# Side-chain changes in a minibinder against an Actinomycetota nitroreductase

The target was a nitroreductase from Actinomycetota.

Target sequence: MPKAPAPTSRYWKLQRQLTRLNTFLFRKTGGKVGGSYFGGAPVLLLHHVGRKSGEARISPLIYLDDAPRLVVVASKGGVDAHPAWFHNLTAMATTEVELPGGERRRVRPHVAEGAERARLWDRAVAIYKTYAAYATYTERTIPVVVLEPADATPTE

Starting binder sequence: SEAEREAREDRQFIAALDQVERRFRDAVARHDLDAAGLQRVLEGLVLEFVDHLARIMSRDSRRRLLAHLREYGSSAFSPASLEGMRRRLEQ

A model of the two together, with the target as the first chain:
């Protein structure tokens, strides 16, 4: 059974550089580059704030369109620790995402639980089968985060 | 000696990665490329990077790199480019 990559300096640096590159290309091209994952899974840019640093950060994430909601998965390749963006996001009442095509949307996050999590997890695996493998690499329950529309006030 | 070999491999990996980023940003700065042009430049640089790494990395290191690329890097690359990387790294 293949295991998740060890967090060495070279792979951390690679991950950091790939994130920077994806964000740059996404913004420069309106998501035409960097706005879909291998096999067509769509990607959004999540805005979040570092809990310790206070610095604005952006993470490209696969998402499930569960209209009117969006869903992201805190898999971090099956590593035992939750990704930093998950901790940052859950400390925020709302934040912004950028979608392919250039739409910016304000969202309110909550962590899915119970039957809702189970259903959304199955749908996430359907769009990106590797999540099932990641779940076998760790004993932590991989969080499924629902991004509800926030402040979508009618123009009346 | 094993530690020295790993340290040398890490330095070469990091240097090659920094070169890819620098060359890509230079290409963007010198040309007004559309999305397709940006993708072509990136894919060419990445294949050179992967060819280099395939010559210097152990089979286990290459397998780990491929797993990492599939998780963290594929949103910027075409399926064809990712398949090319896989073939190079799995040989």
């Amino acid at each position: 059974m293949p295991k998740a990559p060890a967090p060495t300096s070279r792979y951390w640096k690679l991950q950091r550089q790939l994130t920077r590159l994806n964000t740059f290309l996404f913004r420069k091209t309106g998501g035409k580059v960097g706005g879909s994952y291998f096999g067509g899974a769509p990607v959004l840019l999540l805005h979040h704030v570092g809990r310790k640093s206070g610095e604005a950060r952006i993470s490209p994430l696969i998402y499930l369109d569960d209209a009117p909601r969006l869903v992201v998965v805190a898999s971090k390749g099956g590593v035992d620790a939750h990704p930093a963006w998950f901790h940052n996001l859950t400390a925020m009442a709302t934040t912004e995402v950028e979608l392919p095509g250039g739409e910016r949307r304000r969202v309110r996050p909550h962590v899915a639980e119970g039957a809702e999590r189970a259903r959304l997890w199955d749908r996430a695996v359907a769009i990106y089968k590797t999540y099932a493998a990641y779940a076998t690499y760790t004993e932590r329950t991989i969080p499924v985060v629902v991004l509800e529309p926030a402040d979508a006030t009618p123009t009346e | 000696s094993e530690a020295e070999r790993e340290a040398r491999e890490d330095r070469q990996f990091i240097a090659a990665l920094d070169q890819v980023e620098r060359r890509f940003r230079d290409a963007v700065a010198r040309h007004d490329l559309d999305a397709a042009g940006l993708q072509r430049v990136l894919e060419g640089l990445v294949l050179e990077f992967v060819d280099h790494l395939a010559r210097i990395m152990s089979r286990d290191s290459r397998r780990r790199l491929l797993a990492h690329l599939r998780e963290y890097g594929s949103s910027a690359f075409s399926p064809a480019s990712l398949e090319g990387m896989r073939r190079r790294l799995e040989q």

All structures here were predicted, and every outcome was computed from their interfaces rather than measured.

## Candidate 1: Arg25 to Phe

Changing Arg25 to Phe, in the binder's first helix, made the design rank higher than the start. The arginine had sat close to the target's Arg20, positive beside positive, whereas the phenylalanine lay against the target's Leu21 and Phe24. The change probably both relieved a repulsion and covered a hydrophobic patch. Although the binder's His68 lost a hydrogen bond to the backbone of the target's Tyr11, this candidate became the baseline.

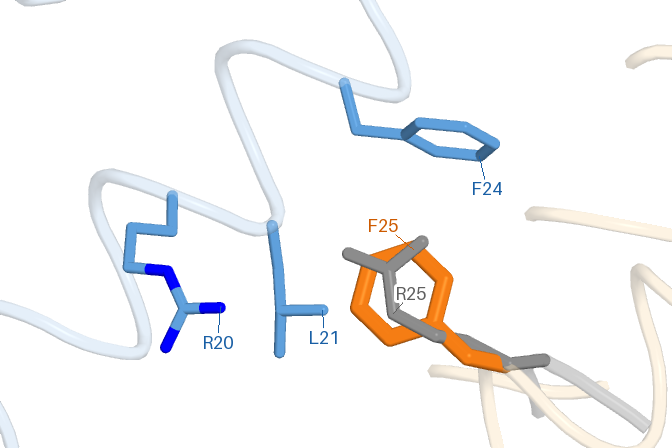
Arg25 to Phe, with the old side chain in gray, the new one in orange, and the target's Arg20, Leu21 and Phe24 in blue. The close-ups each come from a single predicted structure, whose polar contacts are dashed; the text follows the consensus of the predictions, so the two can differ.

## Candidate 2: Glu6 to Pro, Glu9 to Thr and Ser74 to Gly

Predicted affinity increased when Glu6 to Pro, Glu9 to Thr and Ser74 to Gly were made together. In helix 1, both glutamates had formed salt bridges with the target's Arg10, which their replacements only grazed. The binder's Glu4 picked up a salt bridge to that arginine, while its Asp10 stopped packing against it. In helix 3, Ser74 had brushed the target's Tyr37, and the glycine brushed both Tyr37 and Phe38. No single change could be credited, and all three were carried forward.

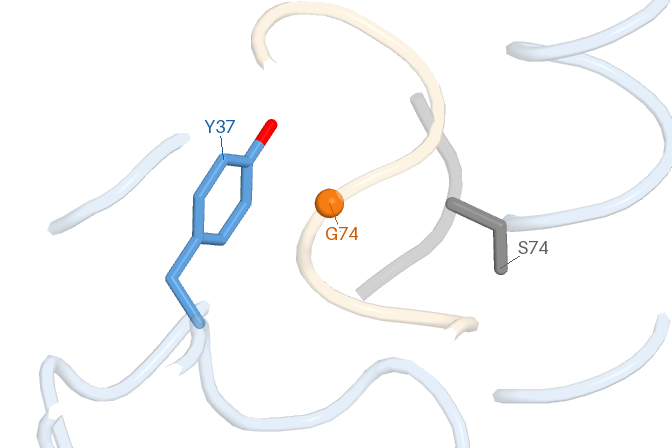
Ser74 to Gly beside the target's Tyr37, with the old binder laid onto the new pose.

## Candidate 3: Tyr72 to Lys

With Tyr72 to Lys in helix 3, the design ranked about level with the baseline. Lysine packed against the target's Gln15 and Leu18 as tyrosine had, and the binder's His68 added packing and a hydrogen bond with that same glutamine. The lysine's methylene chain could apparently stand in for the ring, but with nothing gained, Tyr72 stayed.

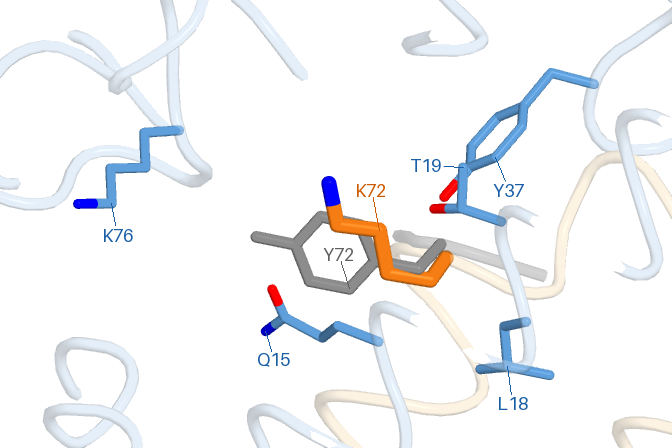
Tyr72 to Lys among the target's Gln15, Leu18, Thr19, Tyr37 and Lys76.

## Candidate 4: His68 to Val

The predicted effect of His68 to Val, one turn earlier in helix 3, was neutral. Both side chains rested on the target's Tyr11 and Leu14, which suggested that modest packing was enough here and the polar imidazole was dispensable. The baseline kept its histidine.

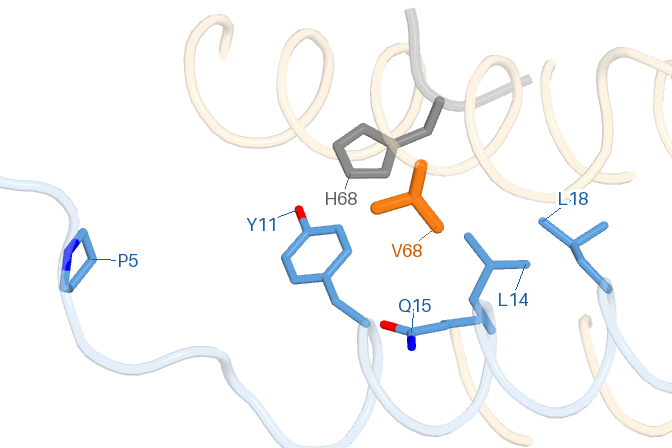
His68 to Val with the target's Pro5, Tyr11, Leu14, Gln15 and Leu18.

## Candidate 5: Leu65 to Glu

Leu65 to Glu, also in helix 3, was inferior by the score and was dropped. The leucine had made only light contact with the target's Tyr11 and Leu14. Glutamate formed a salt bridge with the target's Arg10, but the binder's Glu4 lost its own, and the binder's Arg64 ended up near that positive charge.

The target's Tyr11 also lost its contacts with the binder's Ser61 and Arg64, and new contacts from the binder's Leu69 and Tyr72 did not compensate. A charge at this position seemed to disturb more than its salt bridge repaid.

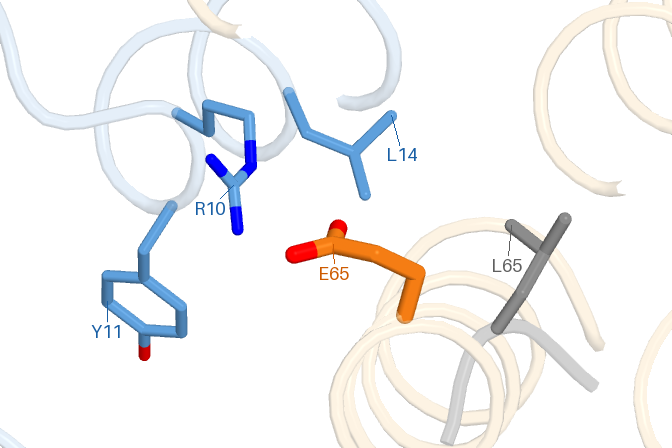
Leu65 to Glu near the target's Arg10, Tyr11 and Leu14.

## Candidate 6: Phe13 to Leu

With Phe13 to Leu in helix 1, predicted affinity decreased sharply. The ring had packed against the target's Arg10 and Leu14, while leucine found no consistent partner on the target. The binder's Leu17 also came away from the target's Lys13. Leucine, though hydrophobic, probably lacked the reach and broad face needed to fill this space. Contacts gained by the binder's Asp10 and Gly74 did not offset the loss, and Phe13 was retained.

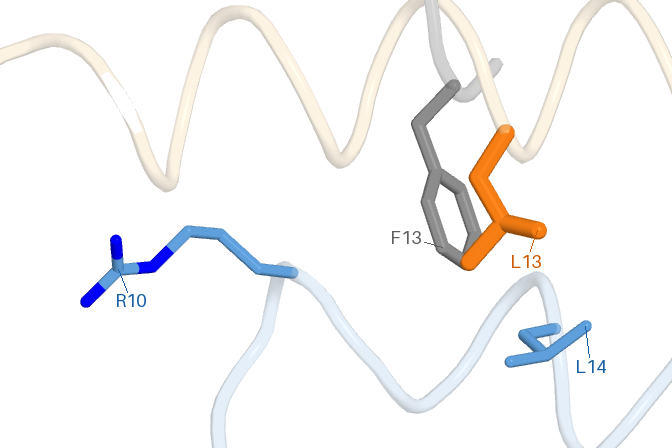
Phe13 to Leu opposite the target's Arg10 and Leu14.

## Candidate 7: Thr9 to Trp

Changing Thr9 to Trp in helix 1 left the ranking essentially where it was. Threonine had only skimmed the target's Arg10; tryptophan packed against it, as did the binder's Asp10. More contact with this already well-surrounded arginine seemed to be worth little, and the change was not kept.

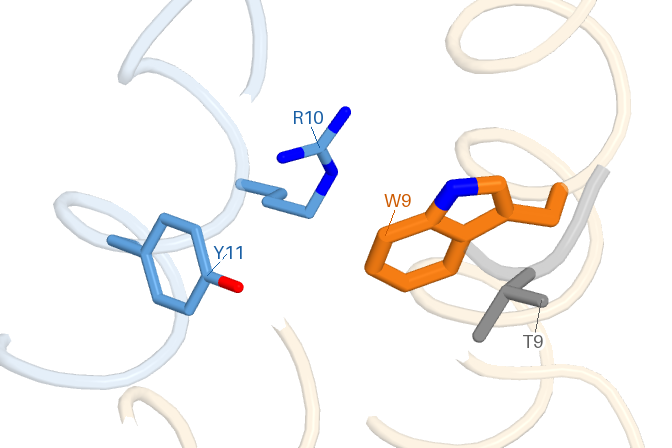
Thr9 to Trp beside the target's Arg10 and Tyr11.

## Candidate 8: Gln39 to Asn

The candidate carrying Gln39 to Asn, in helix 2, ranked far lower and was set aside. Both amides packed against the target's Val33, and the only contact lost was elsewhere, between the binder's His68 and the target's Leu14. The contacts did not explain so large a drop. Asparagine is shorter and less comfortable in a helix, so fit or helix stability may have suffered.

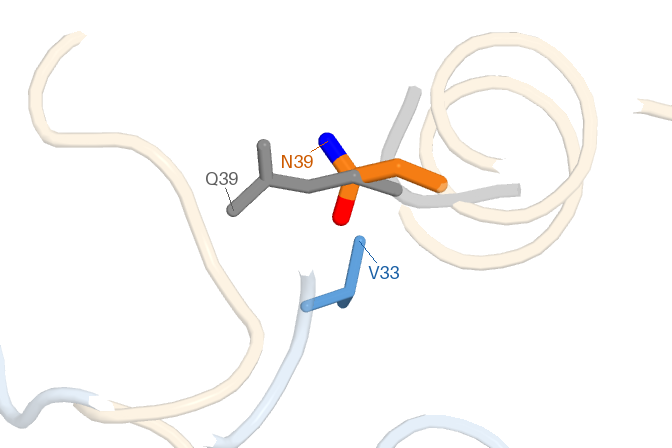
Gln39 to Asn next to the target's Val33.

## Candidate 9: Tyr72 to Met

Tyr72 to Met was neither superior nor inferior by the score. Methionine preserved the packing against the target's Gln15 and Leu18. With tyrosine, lysine and methionine all performing alike, a long side chain with some nonpolar surface appeared sufficient here. The baseline was unchanged.

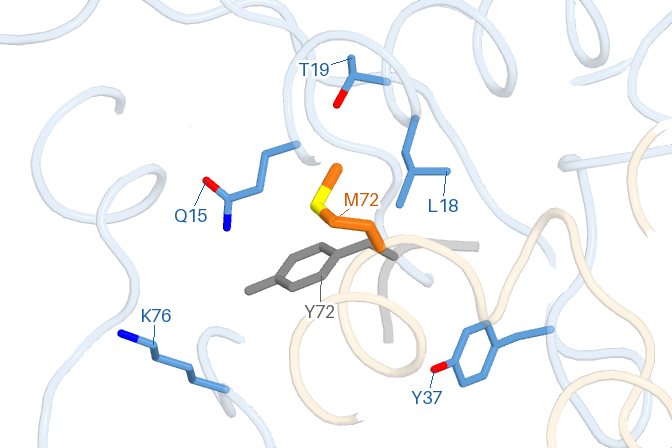
Tyr72 to Met with the target's Gln15, Leu18, Thr19, Tyr37 and Lys76.

## Candidate 10: Pro6 to Arg

After Pro6 to Arg, near the start of helix 1, predicted affinity held about steady. Proline had lightly touched the target's Arg10, and the new arginine made no lasting contact with the target. The binder's Glu4 lost its salt bridge to Arg10, while its Ser61 gained a hydrogen bond to it. The added charge was perhaps tolerated because it could stay clear of the interface. Pro6 remained.

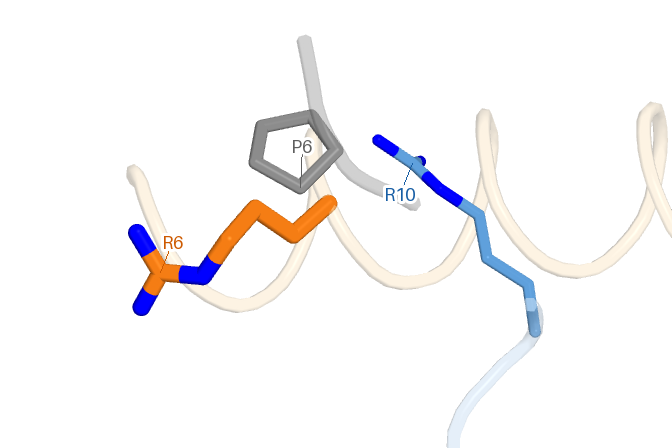
Pro6 to Arg, shown with the target's Arg10.

## Candidate 11: Phe13 to Ile, Asp18 to Glu and Val28 to Ile

Together, Phe13 to Ile, Asp18 to Glu and Val28 to Ile had a strongly negative predicted effect, and none was kept. In the baseline, these helix 1 residues had supplied, respectively, packing against the target's Arg10 and Leu14, a salt bridge to its Lys13, and packing against its Phe24. The candidate could not be placed reliably on the target, so its contacts could not be read. Given candidate 6, loss of the Phe13 ring was a likely contributor, though the other two changes were never tested alone.

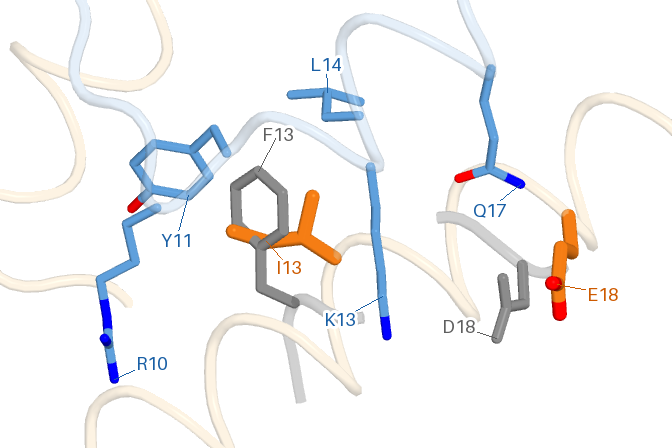
Phe13 to Ile and Asp18 to Glu with the target's Arg10, Tyr11, Lys13, Leu14 and Gln17.

## Candidate 12: Ala76 to Ile

Ala76 to Ile, in the loop after helix 3, ranked far higher and became the new baseline. Alanine had scarcely reached the target's Asn22, Leu25, Val33 and Gly34. Isoleucine packed against the first three, its branched side chain probably filling a partly hydrophobic hollow that a methyl group had left open.

Nearby, the binder's Gly74 gained a main-chain hydrogen bond with the target's Phe38, and farther off its Pro6 and Thr9 engaged the target's Arg10. The gain came despite lost packing from the binder's Phe24, His68 and Pro79 onto the target's Leu25, Leu14 and Phe38, respectively.

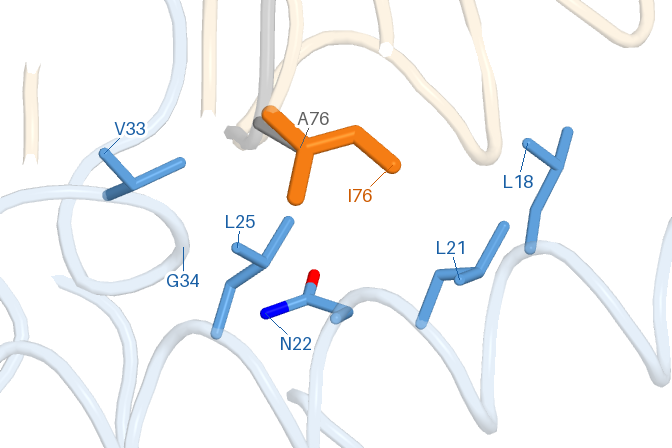
Ala76 to Ile among the target's Leu18, Leu21, Asn22, Leu25, Val33 and Gly34.

## Candidate 13: Pro6 to Glu

Restoring the starting residue with Pro6 to Glu made no appreciable difference to the ranking. Glutamate kept the backbone hydrogen bond to the target's Arg10 and added a salt bridge, while the binder's Thr9 and Gly74 lost their newly acquired contacts. Since both glutamate and arginine had matched proline, charge at position 6 seemed unimportant. The baseline kept proline.

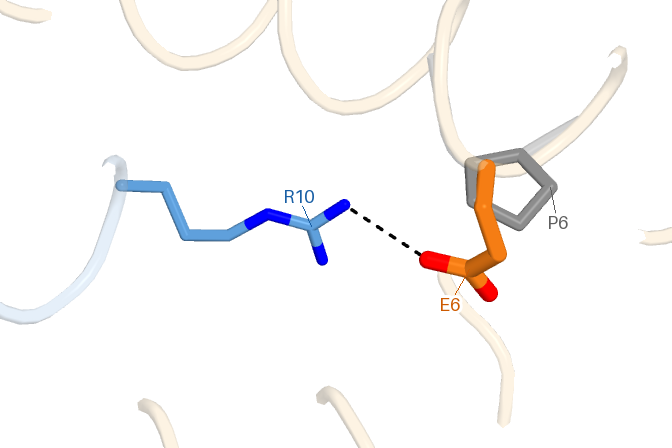
Pro6 to Glu beside the target's Arg10.

## Candidate 14: Leu65 to Arg

By the score, Leu65 to Arg was markedly inferior, and it was discarded. Where leucine had grazed the target's Tyr11 and Leu14, arginine packed against Tyr11 but brought its charge close to the target's Arg10. The binder's Pro6, Thr9 and Ser61 lost contacts in that region, although its Asp18 and Leu38 gained some elsewhere.

Repulsion could not be the whole story at this position, because glutamate had also ranked lower. More likely, an uncharged, hydrophobic residue helped keep this end of the binder's helices seated.

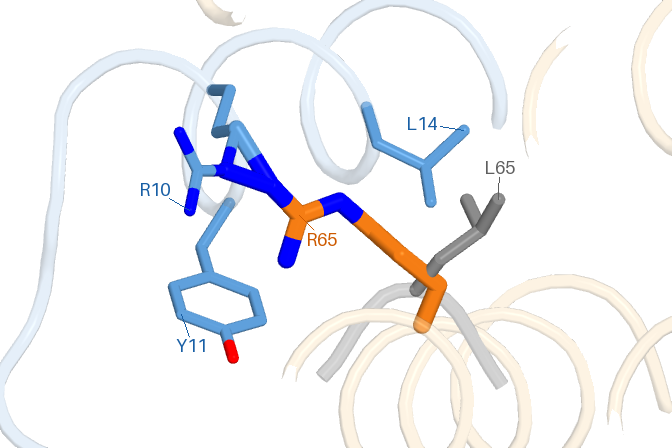
Leu65 to Arg near the target's Arg10, Tyr11 and Leu14.

## Candidate 15: Thr9 to Tyr, Asp10 to Gln and Gln39 to Trp

Combining Thr9 to Tyr, Asp10 to Gln and Gln39 to Trp decreased predicted affinity steeply, so the baseline stood. Thr9 had packed against the target's Arg10 and Asp10 had formed a salt bridge with it, but their replacements hardly met it. Trp39 still lay against the target's Val33. Elsewhere the binder's Pro6, Leu17 and Ala35 each lost a contact, and its Leu38 gained one.

Position 9 had tolerated tryptophan earlier, which made the missing salt bridge or the bulk at position 39 the likelier cause, but the effects could not be separated.

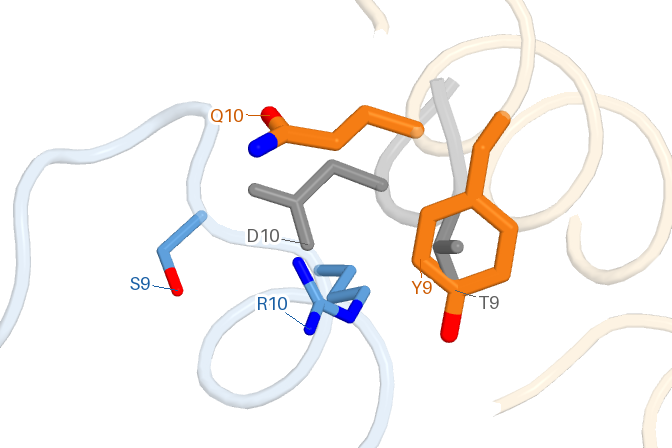
Asp10 to Gln and Thr9 to Tyr with the target's Ser9 and Arg10.

## Candidate 16: Ser61 to Ala

Ser61 to Ala, in helix 3, had a negligible predicted effect. The hydrogen bond to the target's Tyr11 used the binder's backbone, which presumably explained why it survived removal of the hydroxyl. The binder's Pro6 and Thr9 lost contacts with the target's Arg10 at no evident cost. Serine stayed.

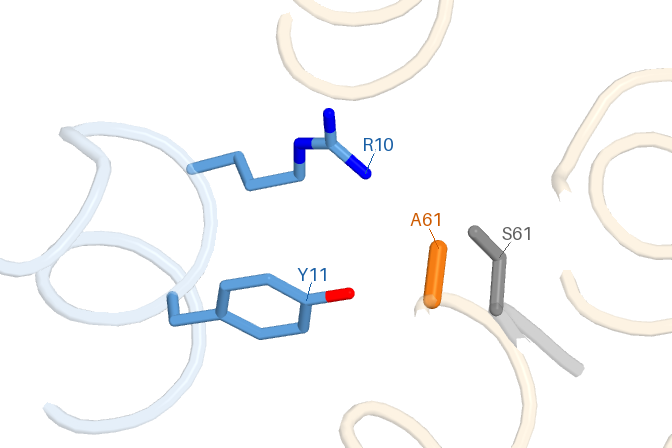
Ser61 to Ala beside the target's Arg10 and Tyr11.

## Candidate 17: Glu4 to Gln

After Glu4 to Gln, in the binder's N-terminal loop, the design ranked much as before. The salt bridge to the target's Arg10 disappeared, and glutamine settled on no target residue. The binder's Thr9 also stopped packing against Arg10, while its His68 regained the target's Leu14. A salt bridge from a probably mobile chain end seemed to contribute little. The change was not adopted.

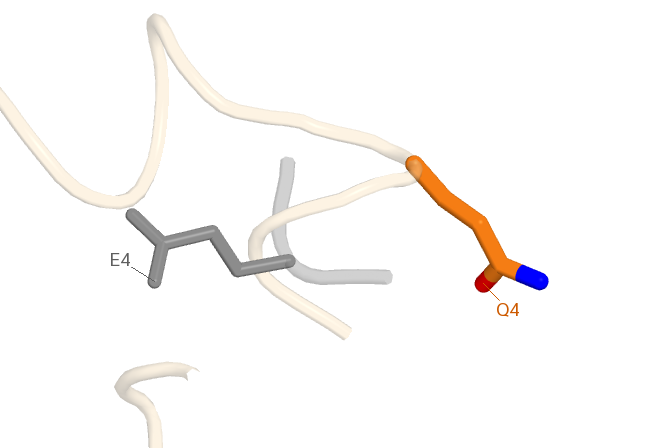
Glu4 to Gln, with the old binder laid onto the new pose and no target residue close enough to draw.

## Candidate 18: Arg64 to Glu

Reversing a charge in helix 3 with Arg64 to Glu left predicted affinity about the same. Arginine had packed against the target's Pro5 and Tyr11 and hydrogen-bonded to the backbone of its Ala6; glutamate kept only Tyr11. The binder's Phe13 and Leu65 gained packing against that tyrosine, and at the target's Arg10 a hydrogen bond from the binder's Ser61 replaced contacts from Pro6 and Thr9. Either these shifts cancelled or the lost contacts mattered little. Arg64 was retained.

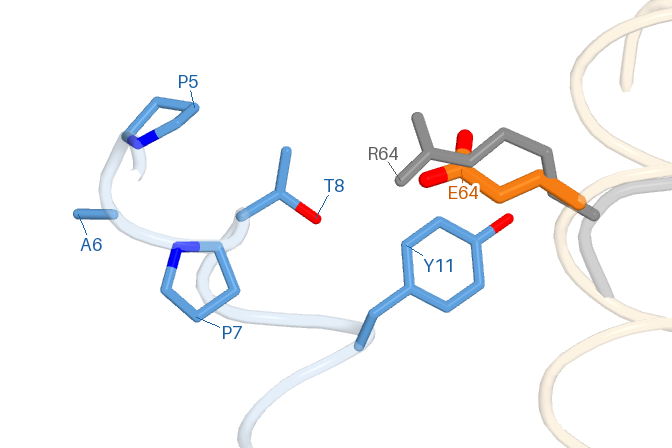
Arg64 to Glu with the target's Pro5, Ala6, Pro7, Thr8 and Tyr11.

## The final design

The best design overall was candidate 12, which carried Glu6 to Pro, Glu9 to Thr, Arg25 to Phe, Ser74 to Gly and Ala76 to Ile. It ranked far higher than the start, and its interface was predicted with confidence.

Final binder sequence: SEAERPARTDRQFIAALDQVERRFFDAVARHDLDAAGLQRVLEGLVLEFVDHLARIMSRDSRRRLLAHLREYGGSIFSPASLEGMRRRLEQ

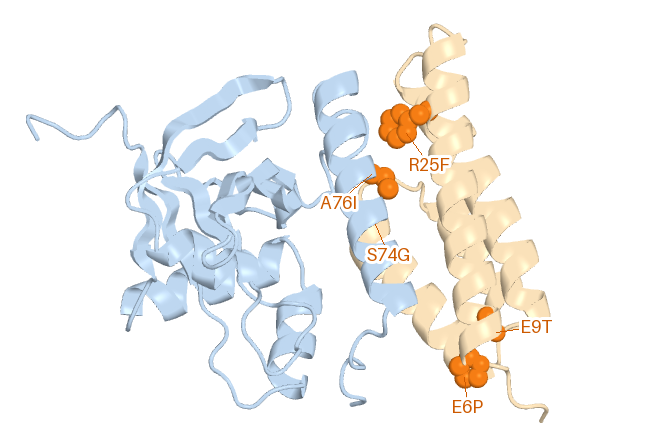
The whole final complex, with the target in pale blue, the binder in pale orange and the side chains that differ from the start as orange spheres.

## What this target wanted from a binder

The predictions favored well-fitted hydrophobic side chains along the target's helical face, from Leu14 to Leu25, and on to Val33 in the following loop. The clearest cases on the binder were a branched isoleucine at position 76, a phenylalanine at 13 that leucine could not replace, and a phenylalanine at 25 instead of an arginine beside the target's Arg20. Leucine at 65 and glutamine at 39 were also preferred, despite their modest contacts.

Around this core, the binder's Asp10, Asp18 and Glu21 paired with the target's Arg10, Lys13 and Arg20, and binder residues 70, 71, 74 and 75 made backbone hydrogen bonds to the target's Gly34, Tyr37 and Phe38. The individual worth of these polar contacts was not isolated. Binder positions 4, 6, 9, 61, 64, 68 and 72 tolerated the single changes tried, and extra contacts with the target's Arg10 brought no predicted benefit in themselves.

The predictions argued against a charge of either sign at binder position 65, a smaller aliphatic residue at 13, a shorter amide at 39, and the combination that removed the acid at 10 while enlarging 9 and 39. They most clearly favored filling open hydrophobic surface while leaving the existing anchors intact.